Biochemist: The target is an ArsR/SmtB family transcription factor from Actinomycetes.

Target sequence: MAVTFEALAHPVRQDILAELRARPRTVNELVDSLRISQPLASKHLRVLRDAGFVVAVPEAQKRRYALRPEAFAEVAQWLEPYRWMWEDRLDLLGAQLDEMKEEDEP

Starting minibinder: SKKEKKELYEKKKEFYDIAKELQPILPEKLDDLIENGGDAKALAFVGDVYLKGPDIILAVINGDLETVDKALVKVKEMKAAA

This is the structural model for those sequences.
Amino acid sequence: MAVTFEALAHPVRQDILAELRARPRTVNELVDSLRISQPLASKHLRVLRDAGFVVAVPEAQKRRYALRPEAFAEVAQWLEPYRWMWEDRLDLLGAQLDEMKEEDEP
Amino acid sequence: SKKEKKELYEKKKEFYDIAKELQPILPEKLDDLIENGGDAKALAFVGDVYLKGPDIILAVINGDLETVDKALVKVKEMKAAA
């Protein structure tokens, strides 16, 4: 899952996913819309496909890439337990602050 | 020194207040992402905050003024982007 999340951490991949959210596209359409090279687009699409964010469907002699929206829910659900870590550690900091304040009050 | 202890308290308190304001916003964004998948930028933001945030908080708990100053920059950036 950390590898899956890392796939989102690149601005070019975020731009590709935004384009695919609007509609499925070929590599050449992404090259044209994002003004990036075909090798770069293909490399990022491979990363996104391997991470499960896109699927490639053969279309004649080309591939049309589509976003797999379920992947986003899967990552979001994987992140839910980290909410408890936030709460726990904020509670610890709050207790420390209360103790520091009591030491300084007359 | 007493001045250094007060400054540390005030900076940790500022961090805490900002982080507490940010805490309830994140579950709302996660719920949106589960229901309306495909917002890669939003998921990257929320994920980065959730994965890094607990360590940043722990660093504030254990940190000196320099550490807390760095954490304040990070949490303010997170809040602004939220």

Structural biologist: All structures and binding effects here are computed, not measured.

Biochemist: In the first trial, do Val49Ala, Leu51Ile, Leu58Glu and Leu65Ala make the binder weaker?

Structural biologist: Not weaker, just about equivalent in the prediction. Ile51 keeps leucine's contacts with target Phe5, Trp78, Leu79 and Tyr82, while Ala49 largely lets go of target Trp86. Glu58 forms a salt bridge to target Arg89 as binder Asp55 loses one, perhaps an even trade. The starting design remains the running best.

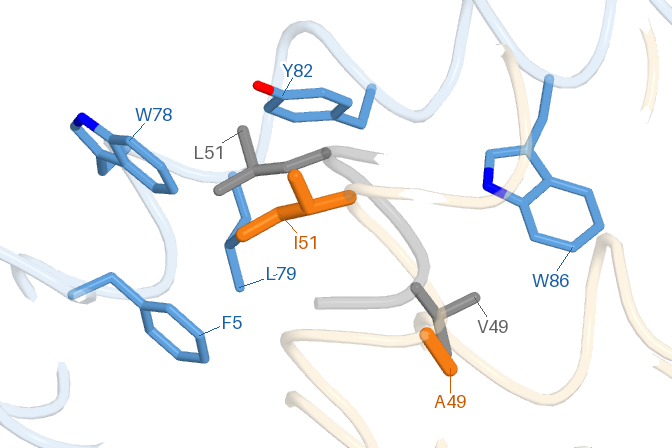
Leu51Ile and Val49Ala near target Phe5, Trp78, Leu79, Tyr82 and Trp86, with old side chains gray, new ones orange and target residues blue. Here and below, any dashes link polar atoms that lie close in one sampled model; the description keeps to bonds found in a majority of the models.

Biochemist: Tell me what Lys20Glu with Gly38Ala does to affinity.

Structural biologist: It leaves predicted affinity about unchanged. Both positions only graze the target before and after, which may explain why even a charge reversal is tolerated.

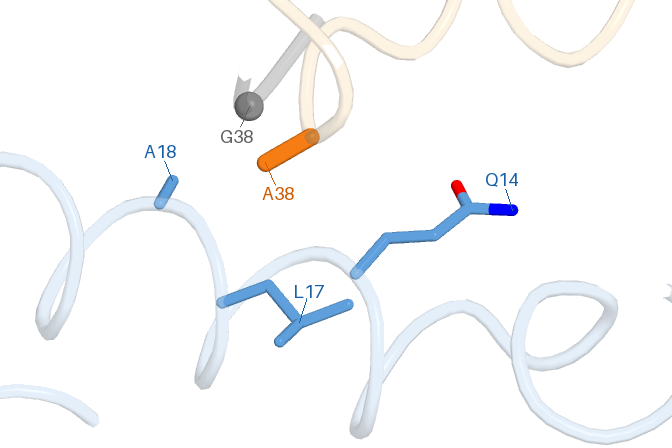
Gly38Ala near target Gln14, Leu17 and Ala18, with the old binder overlaid on the new pose.

Biochemist: Do Lys5Leu and Ala40Val weaken or strengthen the association?

Structural biologist: Neither, as modelled. Binder position 5 stays peripheral. Val40 gives up alanine's packing against target Leu17 and Phe72, but binder Leu33 picks up Phe72, possibly compensating.

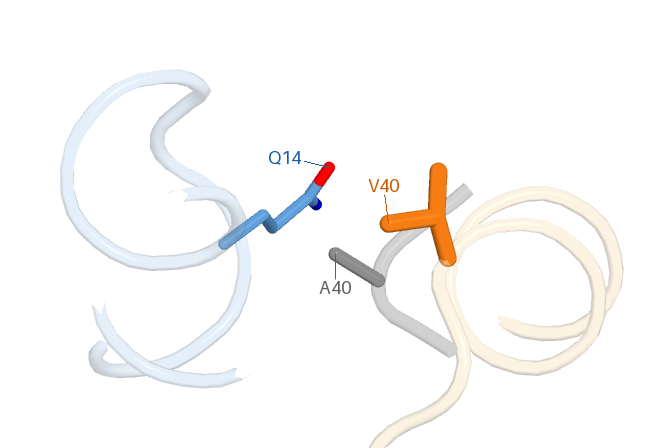
Ala40Val near target Gln14, with the old binder overlaid on the new pose.

Biochemist: Gain, loss or no change from Tyr9His, Lys20Ser, Asn36Ser and Leu43Glu?

Structural biologist: A predicted loss. Leu43 sits against target Leu8, Phe72 and Val75, whereas glutamate keeps only Leu8. A charge on that hydrophobic patch is a plausible cost, though His9 also loses tyrosine's contact with target Lys101.

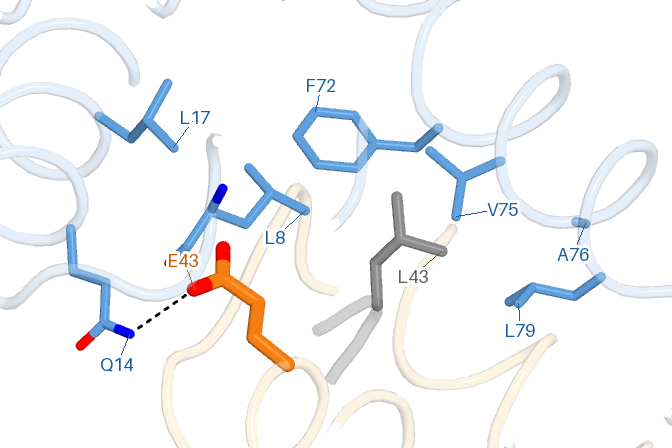
Leu43Glu among target Leu8, Phe72, Val75 and their neighbors.

Biochemist: Would Phe15Met with Leu51Asp make a weaker binder?

Structural biologist: Yes, it is predicted to be weaker. Asp51 retains only target Trp78 from the hydrophobic cluster that leucine and isoleucine both reach, and Met15 loses most of phenylalanine's contact with target Leu93. Either could be responsible.

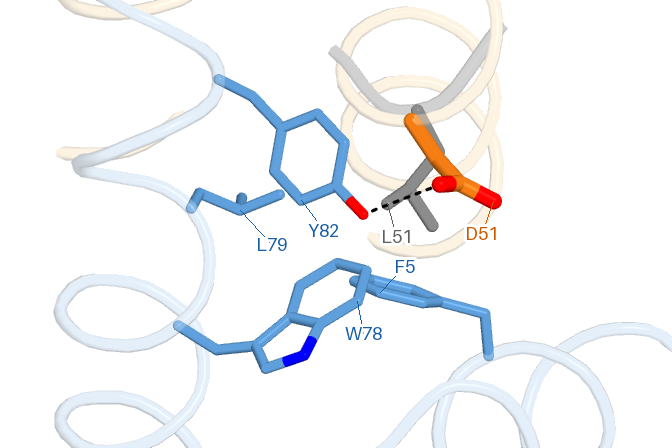
Leu51Asp beside target Phe5, Trp78, Leu79 and Tyr82.

Biochemist: What do Gly47Ala and Leu58Gln do to affinity?

Structural biologist: They leave computed affinity much the same. Alanine's methyl settles against target Phe5 and Leu79, and Gln58 hydrogen-bonds to target Arg89. Binder Pro54 and Asp55 lose their hold on that arginine, perhaps cancelling the gains.

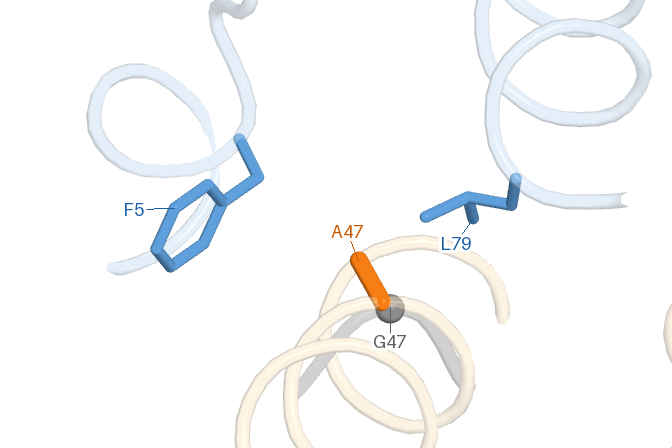
Gly47Ala beside target Phe5 and Leu79.

Biochemist: Does the Pro27Ser, Met78Arg variant weaken or strengthen the association?

Structural biologist: It strengthens the predicted association and becomes the running best. Proline only rests against target Arg83, whereas serine hydrogen-bonds to it, and binder Asp31 adds a salt bridge. Polar partners seem to suit that arginine, and replacing proline may also ease the binder's first helix. Binder position 78 makes no steady target contact, but its contribution cannot be separated.

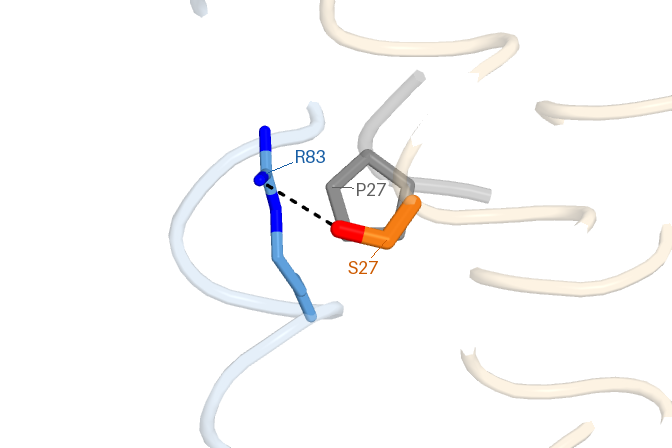
Pro27Ser beside target Arg83.

Biochemist: Gain, loss or no change from Gln23Asn and Ile34Leu?

Structural biologist: A computed gain, and both are carried forward. Asn23 trades glutamine's packing on target Trp86 and Glu87 for a hydrogen bond to Trp86. Leu34 keeps target Ala76 and Gln77 but leaves Glu80. Binder Asp31 also no longer sits close to that glutamate, which may relieve repulsion.

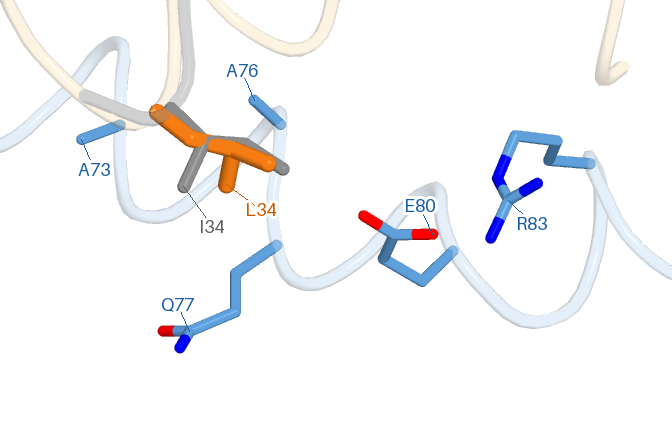
Ile34Leu near target Ala73, Ala76, Gln77, Glu80 and Arg83.

Biochemist: Is the binder weaker with Lys12Thr and Asp39Ile?

Structural biologist: Yes, far weaker in the prediction. Binder position 12 loses its hydrogen bond to target Gln96, and position 39 its salt bridge to target Arg21. The pose shifts, with Ile39 landing on target Leu8, Phe53, Phe72 and Val75. Swapping a charged anchor for a hydrophobic side chain may pull the binder out of register.

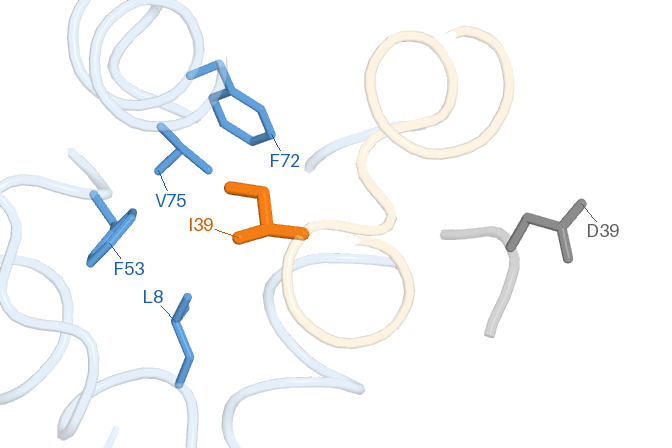
Asp39Ile with target Leu8, Phe53, Phe72 and Val75, the old binder overlaid on the new pose.

Biochemist: Tell me what Asn23Gln, Ala40Ile, Gly47Phe and Tyr50Trp do to affinity.

Structural biologist: They lower predicted affinity sharply. Phe47 reaches target Phe5, Leu8, Val75 and Leu79, and Ile40 and Trp50 add contacts too. But position 23 loses its hydrogen bond to target Trp86, and binder Ala19 and Leu30 lose packing. The combined bulk may disturb the fit of the first helix.

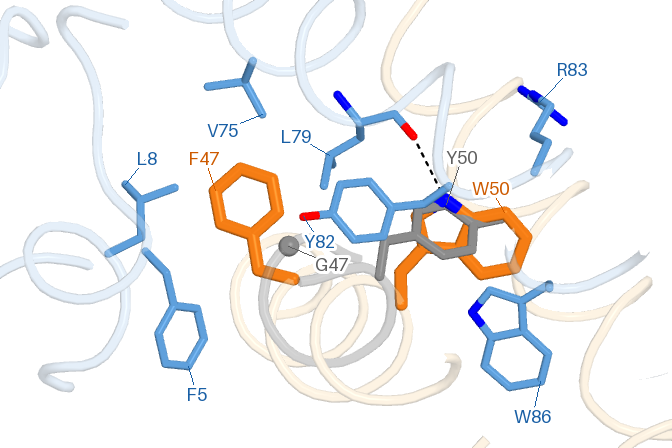
Tyr50Trp and Gly47Phe against target Phe5, Leu8, Val75, Leu79, Tyr82, Arg83 and Trp86.

Biochemist: Do Leu30His, Asp32Asn, Ala44Met and Lys74Ile weaken or strengthen the association?

Structural biologist: They strengthen it, as modelled, giving a new running best. His30 keeps leucine's packing on target Ala76 and Arg83 and adds hydrogen bonds to Arg83 and the Ala76 backbone. Met44 lies across target Phe5, Leu8 and Ala9, a nonpolar surface that alanine hardly reaches. Binder positions 32 and 74 make little or no contact, so His30 and Met44 are the likelier contributors.

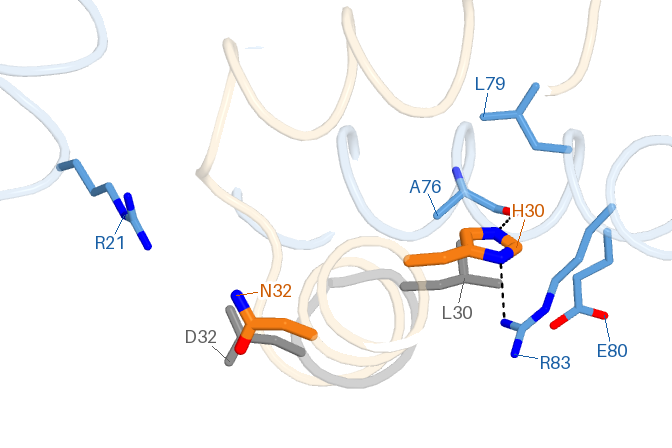
Leu30His and Asp32Asn with target Arg21, Ala76, Leu79, Glu80 and Arg83.

Biochemist: Gain, loss or no change from Leu34Met and Met44Gly?

Structural biologist: A predicted loss. Met34 keeps leucine's partners, target Ala76 and Gln77, but Gly44 has no side chain to cover target Phe5, Leu8 and Ala9. Glycine may also loosen the binder's second helix, making it the likelier cause.

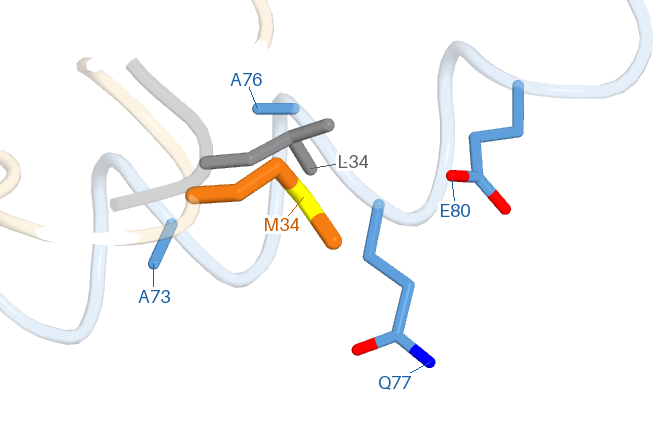
Leu34Met near target Ala73, Ala76, Gln77 and Glu80.

Biochemist: Do Gly38Asp and Leu43Val make this a weaker binder?

Structural biologist: Yes, it is predicted to be much weaker, and the contacts don't explain it. Asp38 gains a salt bridge to target Arg21, and Val43 keeps leucine's partners while adding target Phe5. Possibly the binder's loop needs a tiny residue at 38, or valine suits the helix poorly.

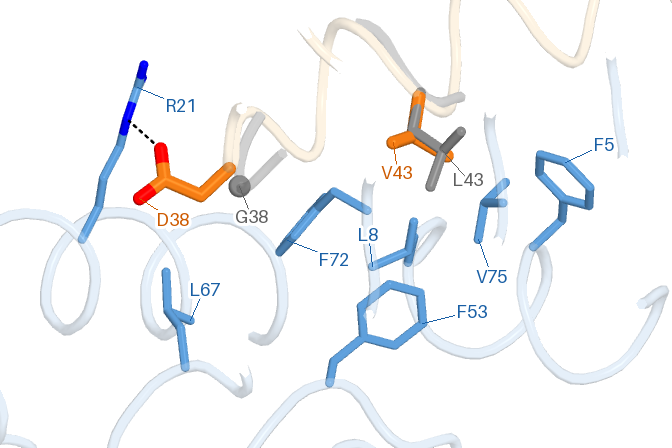
Leu43Val and Gly38Asp with target Leu8, Arg21, Leu67, Phe72, Val75 and their neighbors.

Biochemist: What do Lys12Ile and His30Tyr do to affinity?

Structural biologist: They leave predicted affinity about level, so the running best stands. Ile12 trades the hydrogen bond to target Gln96 for packing on target Leu97 and Met100. Tyr30 keeps the bond to the target's Ala76 backbone, but binder positions 27, 30 and 31 lose their polar links to Arg83. The extra packing may make up the difference.

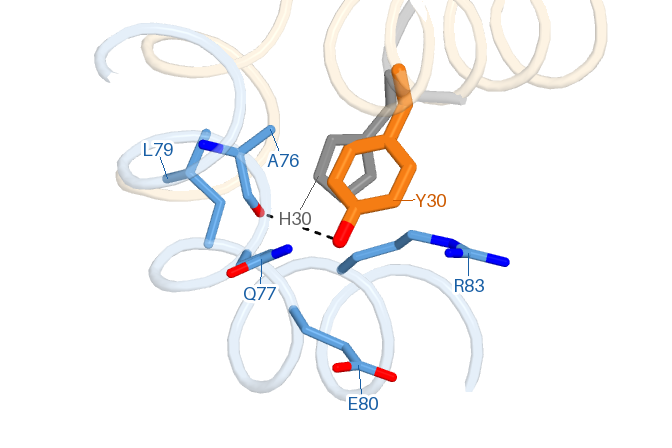
His30Tyr beside target Ala76, Gln77, Leu79, Glu80 and Arg83.

Biochemist: Does the Leu43Trp, Met44Asn variant weaken or strengthen the association?

Structural biologist: It greatly weakens the modelled association. Trp43 leaves target Leu8, Phe72 and Val75 for Ala76 and Leu79, perhaps too large for leucine's place. Polar Asn44 only skims the surface methionine covers, so two neighboring hydrophobic holds go together.

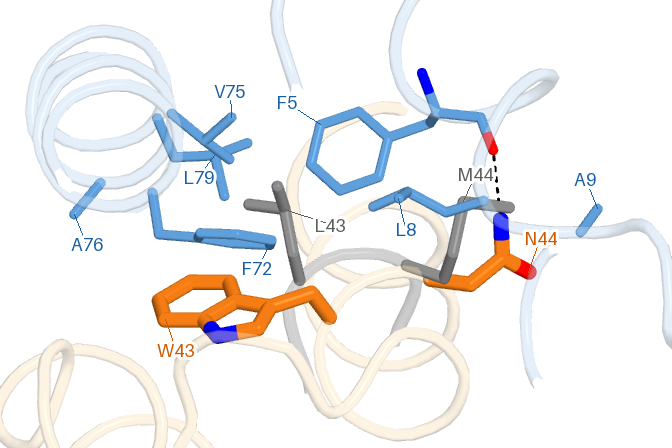
Leu43Trp and Met44Asn near target Phe5, Leu8, Ala9, Phe72, Val75, Ala76 and Leu79.

Biochemist: Gain, loss or no change from Tyr9Phe, Val46Arg, Val49Ala and Leu58Tyr?

Structural biologist: A large predicted loss, with no reliable pose from which to read new contacts. Val49Ala is tolerated in the first trial, and Phe9 only drops a hydroxyl. Suspicion falls more on Arg46, a charge near target Leu79, or bulky Tyr58 by target Arg89, but that is conjecture.

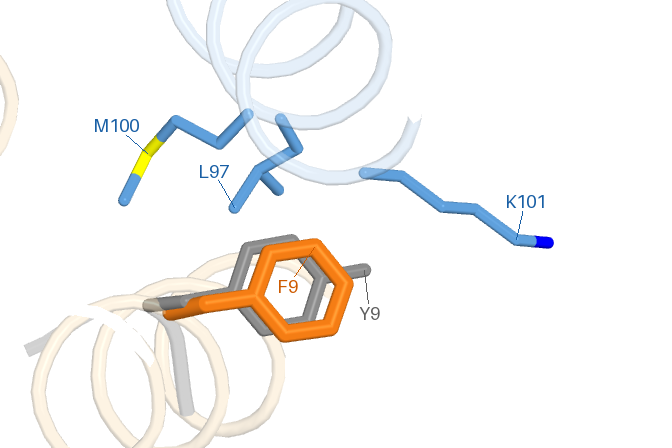
Tyr9Phe with target Leu97, Met100 and Lys101.

Biochemist: Is the binder weaker with Ala19Leu and Ser27Asn?

Structural biologist: Not weaker, roughly equivalent as computed, so neither is kept. Leu19 meets target Trp86 and Leu90 as alanine does, and Asn27 preserves serine's hydrogen bond to target Arg83.

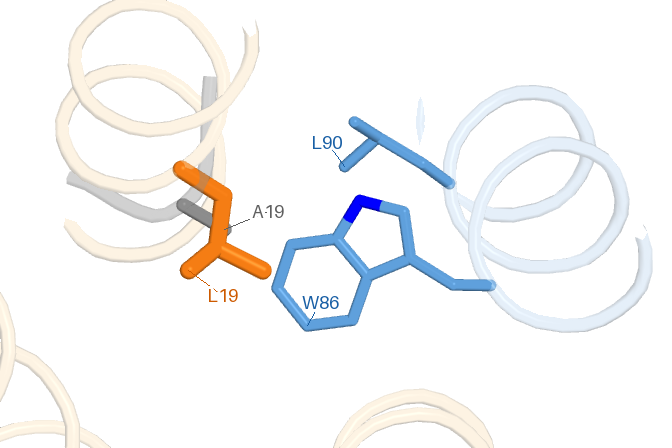
Ala19Leu against target Trp86 and Leu90.

Biochemist: Which design is best overall?

Structural biologist: The one carrying Gln23Asn, Pro27Ser, Leu30His, Asp32Asn, Ile34Leu, Ala44Met, Lys74Ile and Met78Arg. It is predicted to bind far better than the start, with a confidently modelled interface.

Final sequence: SKKEKKELYEKKKEFYDIAKELNPILSEKHDNLLENGGDAKALMFVGDVYLKGPDIILAVINGDLETVDKALVIVKERKAAA

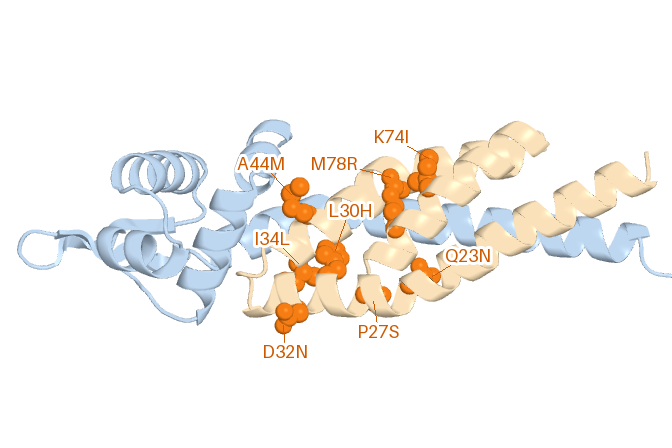
The final complex, with the target pale blue, the binder pale orange and side chains that differ from the start as orange spheres.

Biochemist: What does this target want from a binder?

Structural biologist: The predictions favor medium-sized hydrophobic side chains on the binder's second helix: Leu43 against target Leu8, Phe72 and Val75, Met44 across Phe5, Leu8 and Ala9, and leucine or isoleucine at 51 by Trp78, Leu79 and Tyr82. Binder Tyr9, Phe15, Tyr16, Tyr50, Ile57 and Ile61 cover the target's helical stretch from Tyr82 to Lys101.

They also favor well-placed polar partners: binder Ser27, His30 and Asp31 around target Arg83, Asn23 at Trp86, and Asp39 at Arg21. Some of these can be traded, as the Arg83 links are in one equivalent variant.

They disfavor designs with acids at binder positions 43 or 51, glycine or asparagine at 44, isoleucine at 39, or several enlarged side chains along the second helix, and every variant replacing Leu43 fares worse. Since the mutations come in groups, each assignment is an inference, and added contacts alone do not ensure better predicted binding.